Designing a minibinder against ribonuclease VapC

The target is ribonuclease VapC: MSARLQRSTPRGTKHRRGMAEAVVDASALVDLLLDNELGRAVRRRIAGHALHAPAHVDAEVLSALGRLHRADSLDAGTVEVKLRELAAAPIERHPVHDLLLGTWARRQELRLVDAIYIELAVSRGVPLVTTDRRLRGAPSVEVVAT

The starting binder is: DEEEYEFAAEFVRILARARREGSDPFAQKGLIKAYAEKKGIPPSKAYRRLLRLVRKYLSDEEIERIEAE

Folding the sequences together gives this model.
Amino acid sequence: MSARLQRSTPRGTKHRRGMAEAVVDASALVDLLLDNELGRAVRRRIAGHALHAPAHVDAEVLSALGRLHRADSLDAGTVEVKLRELAAAPIERHPVHDLLLGTWARRQELRLVDAIYIELAVSRGVPLVTTDRRLRGAPSVEVVAT
Amino acid sequence: DEEEYEFAAEFVRILARARREGSDPFAQKGLIKAYAEKKGIPPSKAYRRLLRLVRKYLSDEEIERIEAE
């Protein structure tokens, strides 16, 4: 138990401080864009949240959609539609250069490309919402499953 | 400024409604576009600005009050 357990609030009401916010990673965004079963679960989890991601998220989604295209799972026109949706999505993109040292500090526990997301989530005190089960157990991570 | 306060309050109202309804994760797109057009800035900059306006103009208590509407 951490020392933070000293706060008590009335039971039976939701105690909220400020606007709901979450970090999303490329896996969550790909599933949202594809509107598959995992994507619909992500949608329910993040409804009404202000969304954040490190700026490199766009490159990761592009890469993932590109792989789906090369595997004949998406045609080029569909990829283009999804990229337009991503570009228009209300997600605050954070400069990666602000995250480098915190990310580096996590190198023993996490791949660095994953640690960037976790560093952003931890630094903002909000969850990282992901569909990547490999991230289970990392700080601030909430894995959405069906 | 009164106009910016109103944008911040509406941003919170839109998110609160979306949260209660469990629906559109991008419900604030219309407001962001409206703010971007009014200020002559890209939507991505407008979104960042709106997030900062919420923190600038609204206390946690005001946000809770708006969410309870």

All structures and outcomes here reflect how a computational model sees the interface, and none was measured in a lab.

1. Y47L + V54Q. Both positions lie in the binder's third helix. Tyr47 hydrogen-bonds to the backbone of target Leu51 and Pro90 and rests against target Pro90, Ile91 and Glu92, while Val54 touches target Met19. The pair is predicted to diminish binding, so the starting design remains the reference (the best design so far). Leu47 and Gln54 keep those packing partners, but the hydrogen bonds vanish, as do the contacts of binder Leu15 with target His49 and binder Ile32 with target Pro90. Leucine's lack of a hydroxyl is a plausible cause, though the polar glutamine beside a methionine may share the blame.

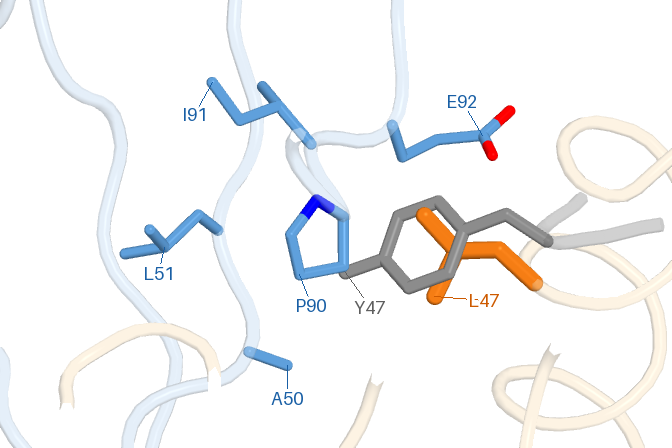
Y47L near target Leu51, Pro90, Ile91 and Glu92, with the old side chain in gray, the new one in orange and target residues in blue. Throughout, dashed lines are the polar contacts of just the one model drawn; some don't hold up in repeat predictions, and the text doesn't count them.

2. R48N + L51F. In the same helix, binder Arg48 and Leu51 both lean on target Glu92, with the arginine also forming a salt bridge to it. The result is a large predicted loss, and the model no longer places the binder with confidence. Asparagine is short and neutral, so it cannot replace the ion pair, and phenylalanine may crowd the site. Either edit could be responsible.

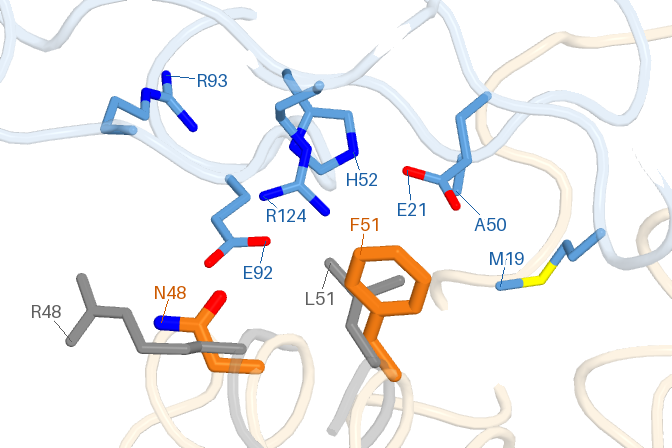
R48N + L51F, with nearby target residues including Met19, His52 and Glu92.

3. E67L. Binder Glu67, in the fourth helix, only grazes target Gly18 and Met19. Leucine here is predicted to impair binding. It brushes Gly18 alone, while binder Leu51 picks up a contact with target Met19. These contacts do not explain the loss, although a hydrophobic side chain may have little to offer at a position so far out on the rim.

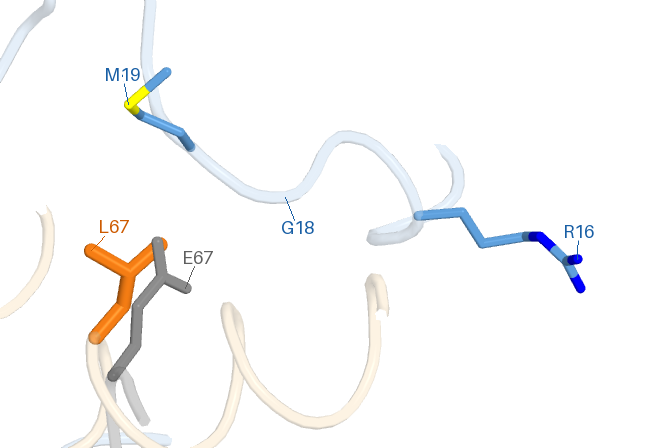
E67L beside target Arg16, Gly18 and Met19.

4. L15Y. Binder Leu15, in the first helix, nestles against target Met19, Gly48, His49 and Ala50. This edit is predicted to be severely damaging, and no reliable binding arrangement emerges. The leucine probably fits closely against this stretch of the target, leaving little room for a long, rigid aromatic side chain.

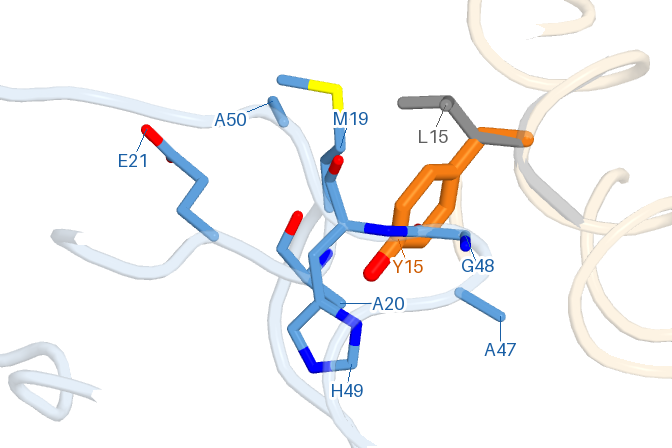
L15Y overlaid on the reference pose, near target Met19, Gly48, His49 and Ala50.

5. R19E + F26L. Arg19, in the binder's first helix, makes glancing contact with target Ala20, Ala47, Gly48 and His49. Phe26, in the following binder loop, lies against target Leu51, Ala89 and Pro90. Together the edits are predicted to diminish binding sharply, and the binder's position becomes uncertain. Leucine would cover less of that hydrophobic patch than a phenyl ring does, but the simultaneous charge reversal at position 19 prevents a clean attribution.

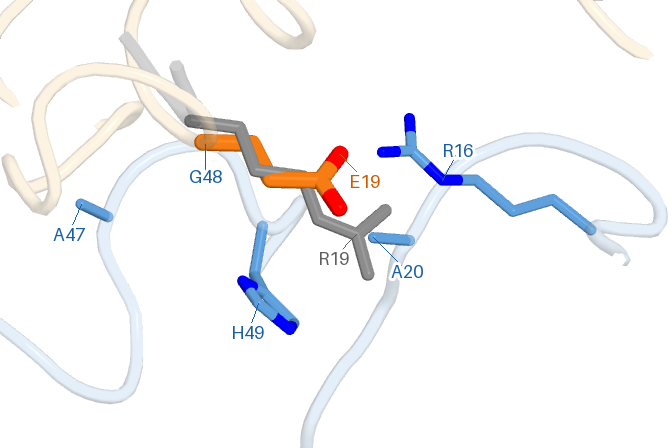
R19E overlaid on the reference pose, near target Arg16, Ala20, Ala47, Gly48 and His49.

6. R48Y. This time binder Arg48, the salt-bridge partner of target Glu92, changes alone. A large predicted loss follows, with no dependable docked structure. Tyrosine removes the positive charge and puts a stiff ring where a flexible chain lay along the glutamate. Charge and shape may both matter, and this variant shows that the position is sensitive in its own right.

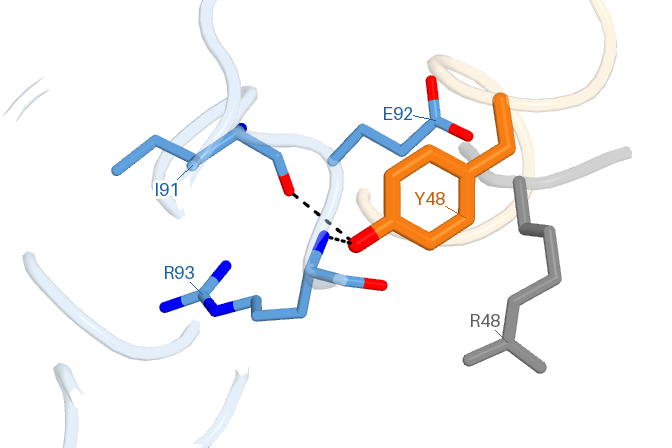
R48Y next to target Ile91, Glu92 and Arg93.

7. Y47E. Binder Tyr47 combines hydrogen bonds to the target backbone with packing along target Pro90 to Glu92. Glutamate in its place is predicted to impair binding greatly, and the model cannot settle on a pose. The likely problem is that it loses the ring and the hydroxyl donor while bringing a negative charge close to backbone carbonyls and target Glu92. The leucine in variant 1 at least preserved hydrophobic packing, which may be why that loss was smaller.

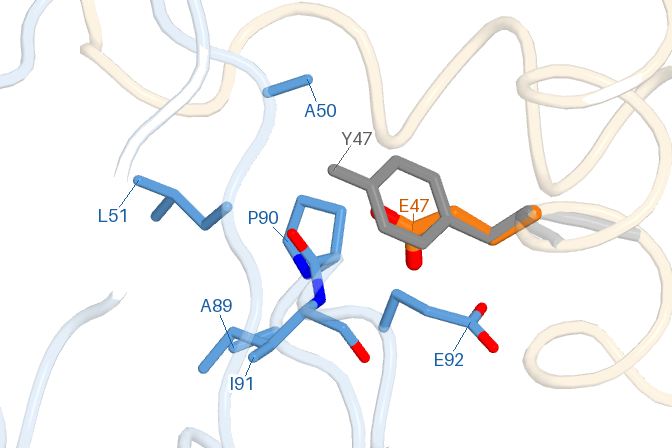
Y47E overlaid on the reference pose, near target Leu51, Pro90, Ile91 and Glu92.

8. R55K. Binder Arg55, in the third helix, sits close to target Arg124, a pairing of like charges. The edit is predicted to boost binding, and this variant becomes the reference. Lys55 is still near Arg124, but it now forms a salt bridge with target Glu21. The benefit therefore seems to come from adding an attraction, with the repulsion still present. Lysine's compact charged tip may be easier to position between an acidic and a basic neighbor.

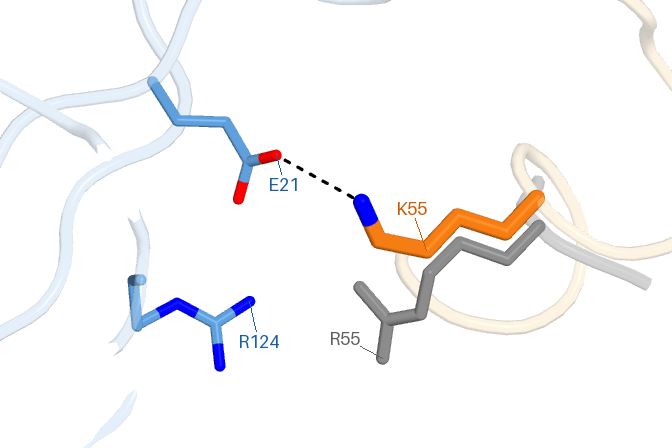
R55K with target Glu21 and Arg124.

9. F11S + R48E. Phe11, in the binder's first helix, rests on target Met19, and binder Arg48 pairs with target Glu92. Changing both is predicted to be highly damaging. The binder shifts to a different pose, in which neither Ser11 nor Glu48 keeps a stable contact with the target. Serine gives up a hydrophobic surface, and glutamate would face a like charge in the original arrangement. Two separate contact sites are disturbed at once, so their shares of the loss are unknown.

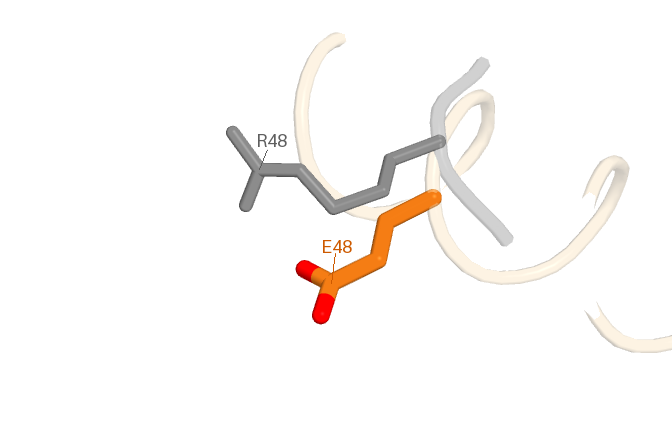
R48E with the earlier binder overlaid on the new pose, and no target residue close enough to be drawn.

10. F26R + I32V. In the reference, binder Phe26 touches target Leu32, Leu51, Ala89 and Pro90, and Ile32, in the binder's second helix, also meets Pro90. The combination gives a large predicted loss and no trustworthy placement. Arginine brings a charge to a nonpolar patch, while valine shortens the reach toward the proline. Along with variant 5, this suggests that the phenyl ring matters, though Phe26 is not changed alone in either.

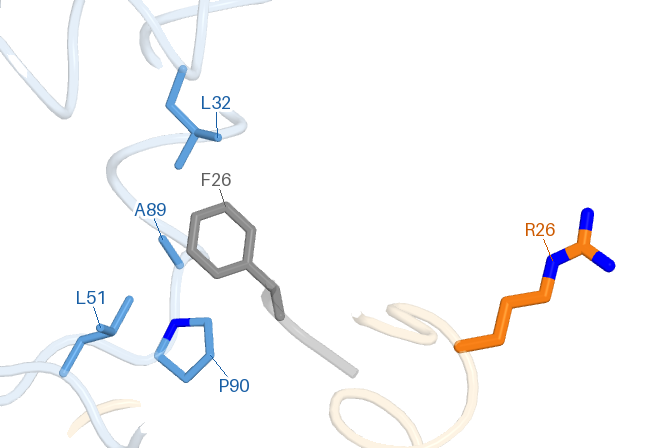
F26R overlaid on the reference pose, near target Leu32, Leu51, Ala89 and Pro90.

11. L15I. Binder Leu15 contacts target Met19, Gly48 and His49 in the current reference. Its isomer is predicted to diminish binding substantially. Ile15 retains Met19 and Gly48 but loses His49, and a hydrogen bond from binder Asp60 to the backbone of target Gly18 also disappears. Isoleucine branches closer to the backbone, which may alter how the helix sits. Since tyrosine also fares badly, the site appears to select for leucine's shape as well as its hydrophobicity.

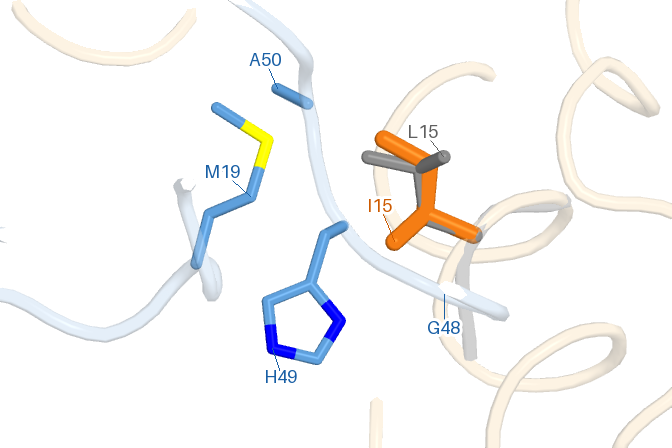
L15I against target Met19, Gly48, His49 and Ala50.

12. R19Y. Binder Arg19 lies near target Arg16, another pair of positive charges. Tyrosine here is predicted to impair binding. It removes that pairing and packs against target His49, but the salt bridge from binder Lys55 to target Glu21 is lost, along with the hydrogen bond from binder Asp60 to target Gly18. The local improvement appears to cost more elsewhere, perhaps through a small shift of the binder.

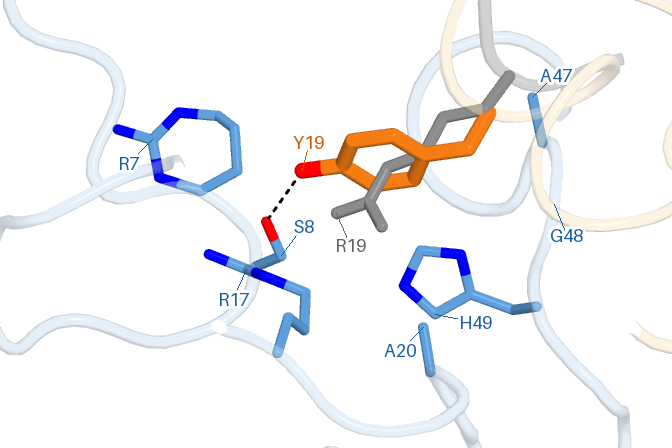
R19Y, with nearby target residues including Ala20, Ala47, Gly48 and His49.

13. R19V + Q28V. Binder Arg19 is again the residue near target Arg16, and Gln28, in the binder's second helix, rests on target Pro90. The two valines are predicted to be very damaging, leaving the binding mode unresolved. Valine is short and a relatively poor helix former, which could matter at either position. The edits cannot be separated, but none of these replacements for Arg19 has come with a predicted gain, despite its like-charged neighbor.

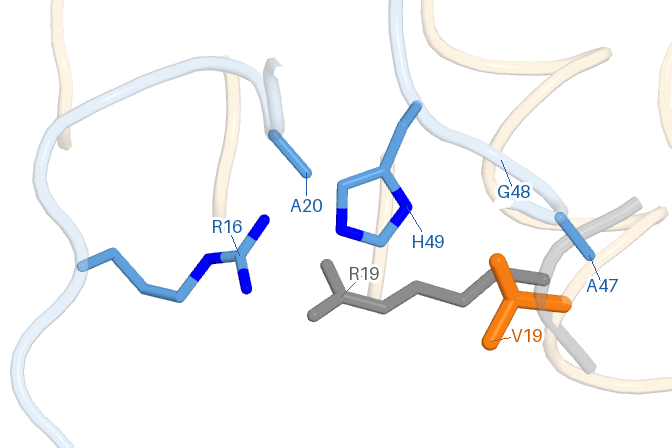
R19V overlaid on the reference pose, near target Arg16, Ala20, Ala47, Gly48 and His49.

14. S23D + Y47A. Ser23, in a binder loop, skims target Arg43 and Ala47, while binder Tyr47 bonds to the backbone of target Leu51 and Pro90 and packs alongside. The outcome is a steep predicted loss. Asp23 only brushes Arg43, without a salt bridge, and Ala47 of the binder has no lasting target contact. The hydrogen bond from binder Asp60 to target Gly18 goes too. Removing the tyrosine is the likelier cause, given variant 7, although the aspartate may contribute.

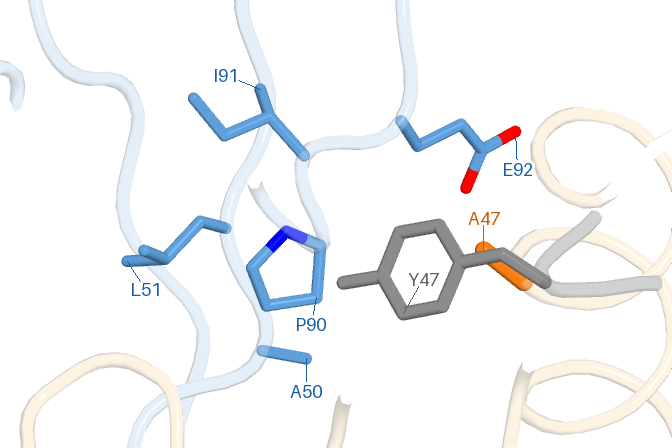
Y47A near target Ala50, Leu51, Pro90, Ile91 and Glu92.

15. R48V + L51V. Binder Arg48 packs against target Glu92 and forms its salt bridge, and binder Leu51 spans target Met19 and Glu92. This variant is predicted to diminish binding. Val48 still touches Glu92 without the ion pair, and Val51 reaches only Met19. The loss is smaller than in the other variants that replace Arg48, so losing the salt bridge probably does not explain those large drops by itself. Small nonpolar side chains may simply disturb the fit less.

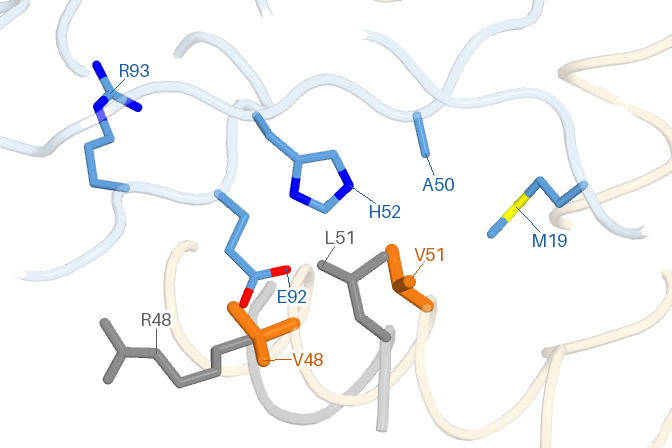
R48V + L51V, with nearby target residues including Met19, His52 and Glu92.

16. E4D + Q28T. Glu4, in the binder's first helix, has no consistent contact with the target, and binder Gln28 lies against target Pro90. The pair is predicted to improve binding and becomes the reference. Asp4 makes no steady contact either, and Thr28 only grazes Pro90. The contacts do not account for the gain, and neither edit can be credited alone. Close packing by the glutamine is apparently dispensable.

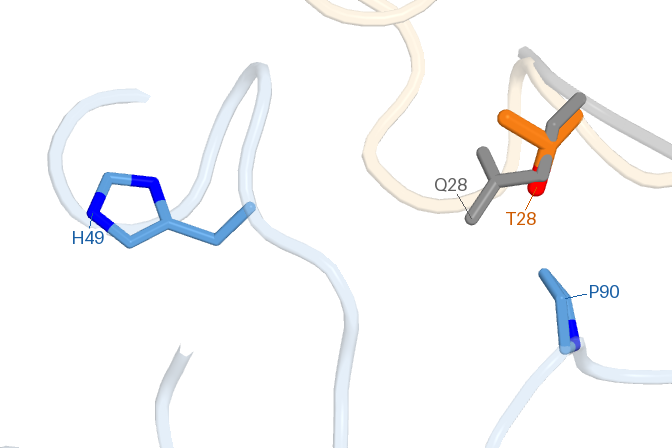
Q28T near target His49 and Pro90.

The best design overall is variant 16, which carries E4D + Q28T + R55K. Its interface is modelled with confidence, and it shows a large predicted gain over the start.

Its sequence is: DEEDYEFAAEFVRILARARREGSDPFATKGLIKAYAEKKGIPPSKAYRRLLRLVKKYLSDEEIERIEAE

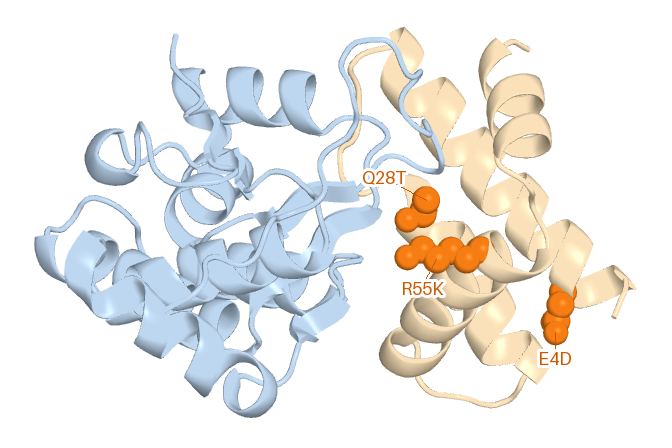
The final complex, with the target in pale blue, the binder in pale orange and the side chains that differ from the start as orange spheres.

On this target, the predictions favor a binder that covers two neighboring areas. Around target Leu51 and Ala89 to Glu92, they favor tyrosine at binder position 47, whose ring packs while its hydroxyl can bond to the backbone, and arginine at 48 to pair with target Glu92. Binder Phe26 and Ile32 supply hydrophobic cover for target Pro90, although the evidence for them comes from paired edits. Binder Pro25 extends the contact to target Arg43 and Ile46.

Around target Met19, the predictions specifically favor leucine at binder position 15, supported by the nonpolar Phe11, Leu51 and Val54. At the edge, lysine is preferred over arginine at binder position 55, where it reaches target Glu21. Binder Asp4 and Thr28 are favored as a pair, for reasons that remain unclear.

The predictions argue against shrinking or charging the binder's aromatic anchors, placing acids near target Glu92, and changing the size or branching of binder Leu15. They also give no support to replacing binder Arg19 just to remove a like-charge pairing, or to adding a hydrophobic residue at peripheral binder position 67.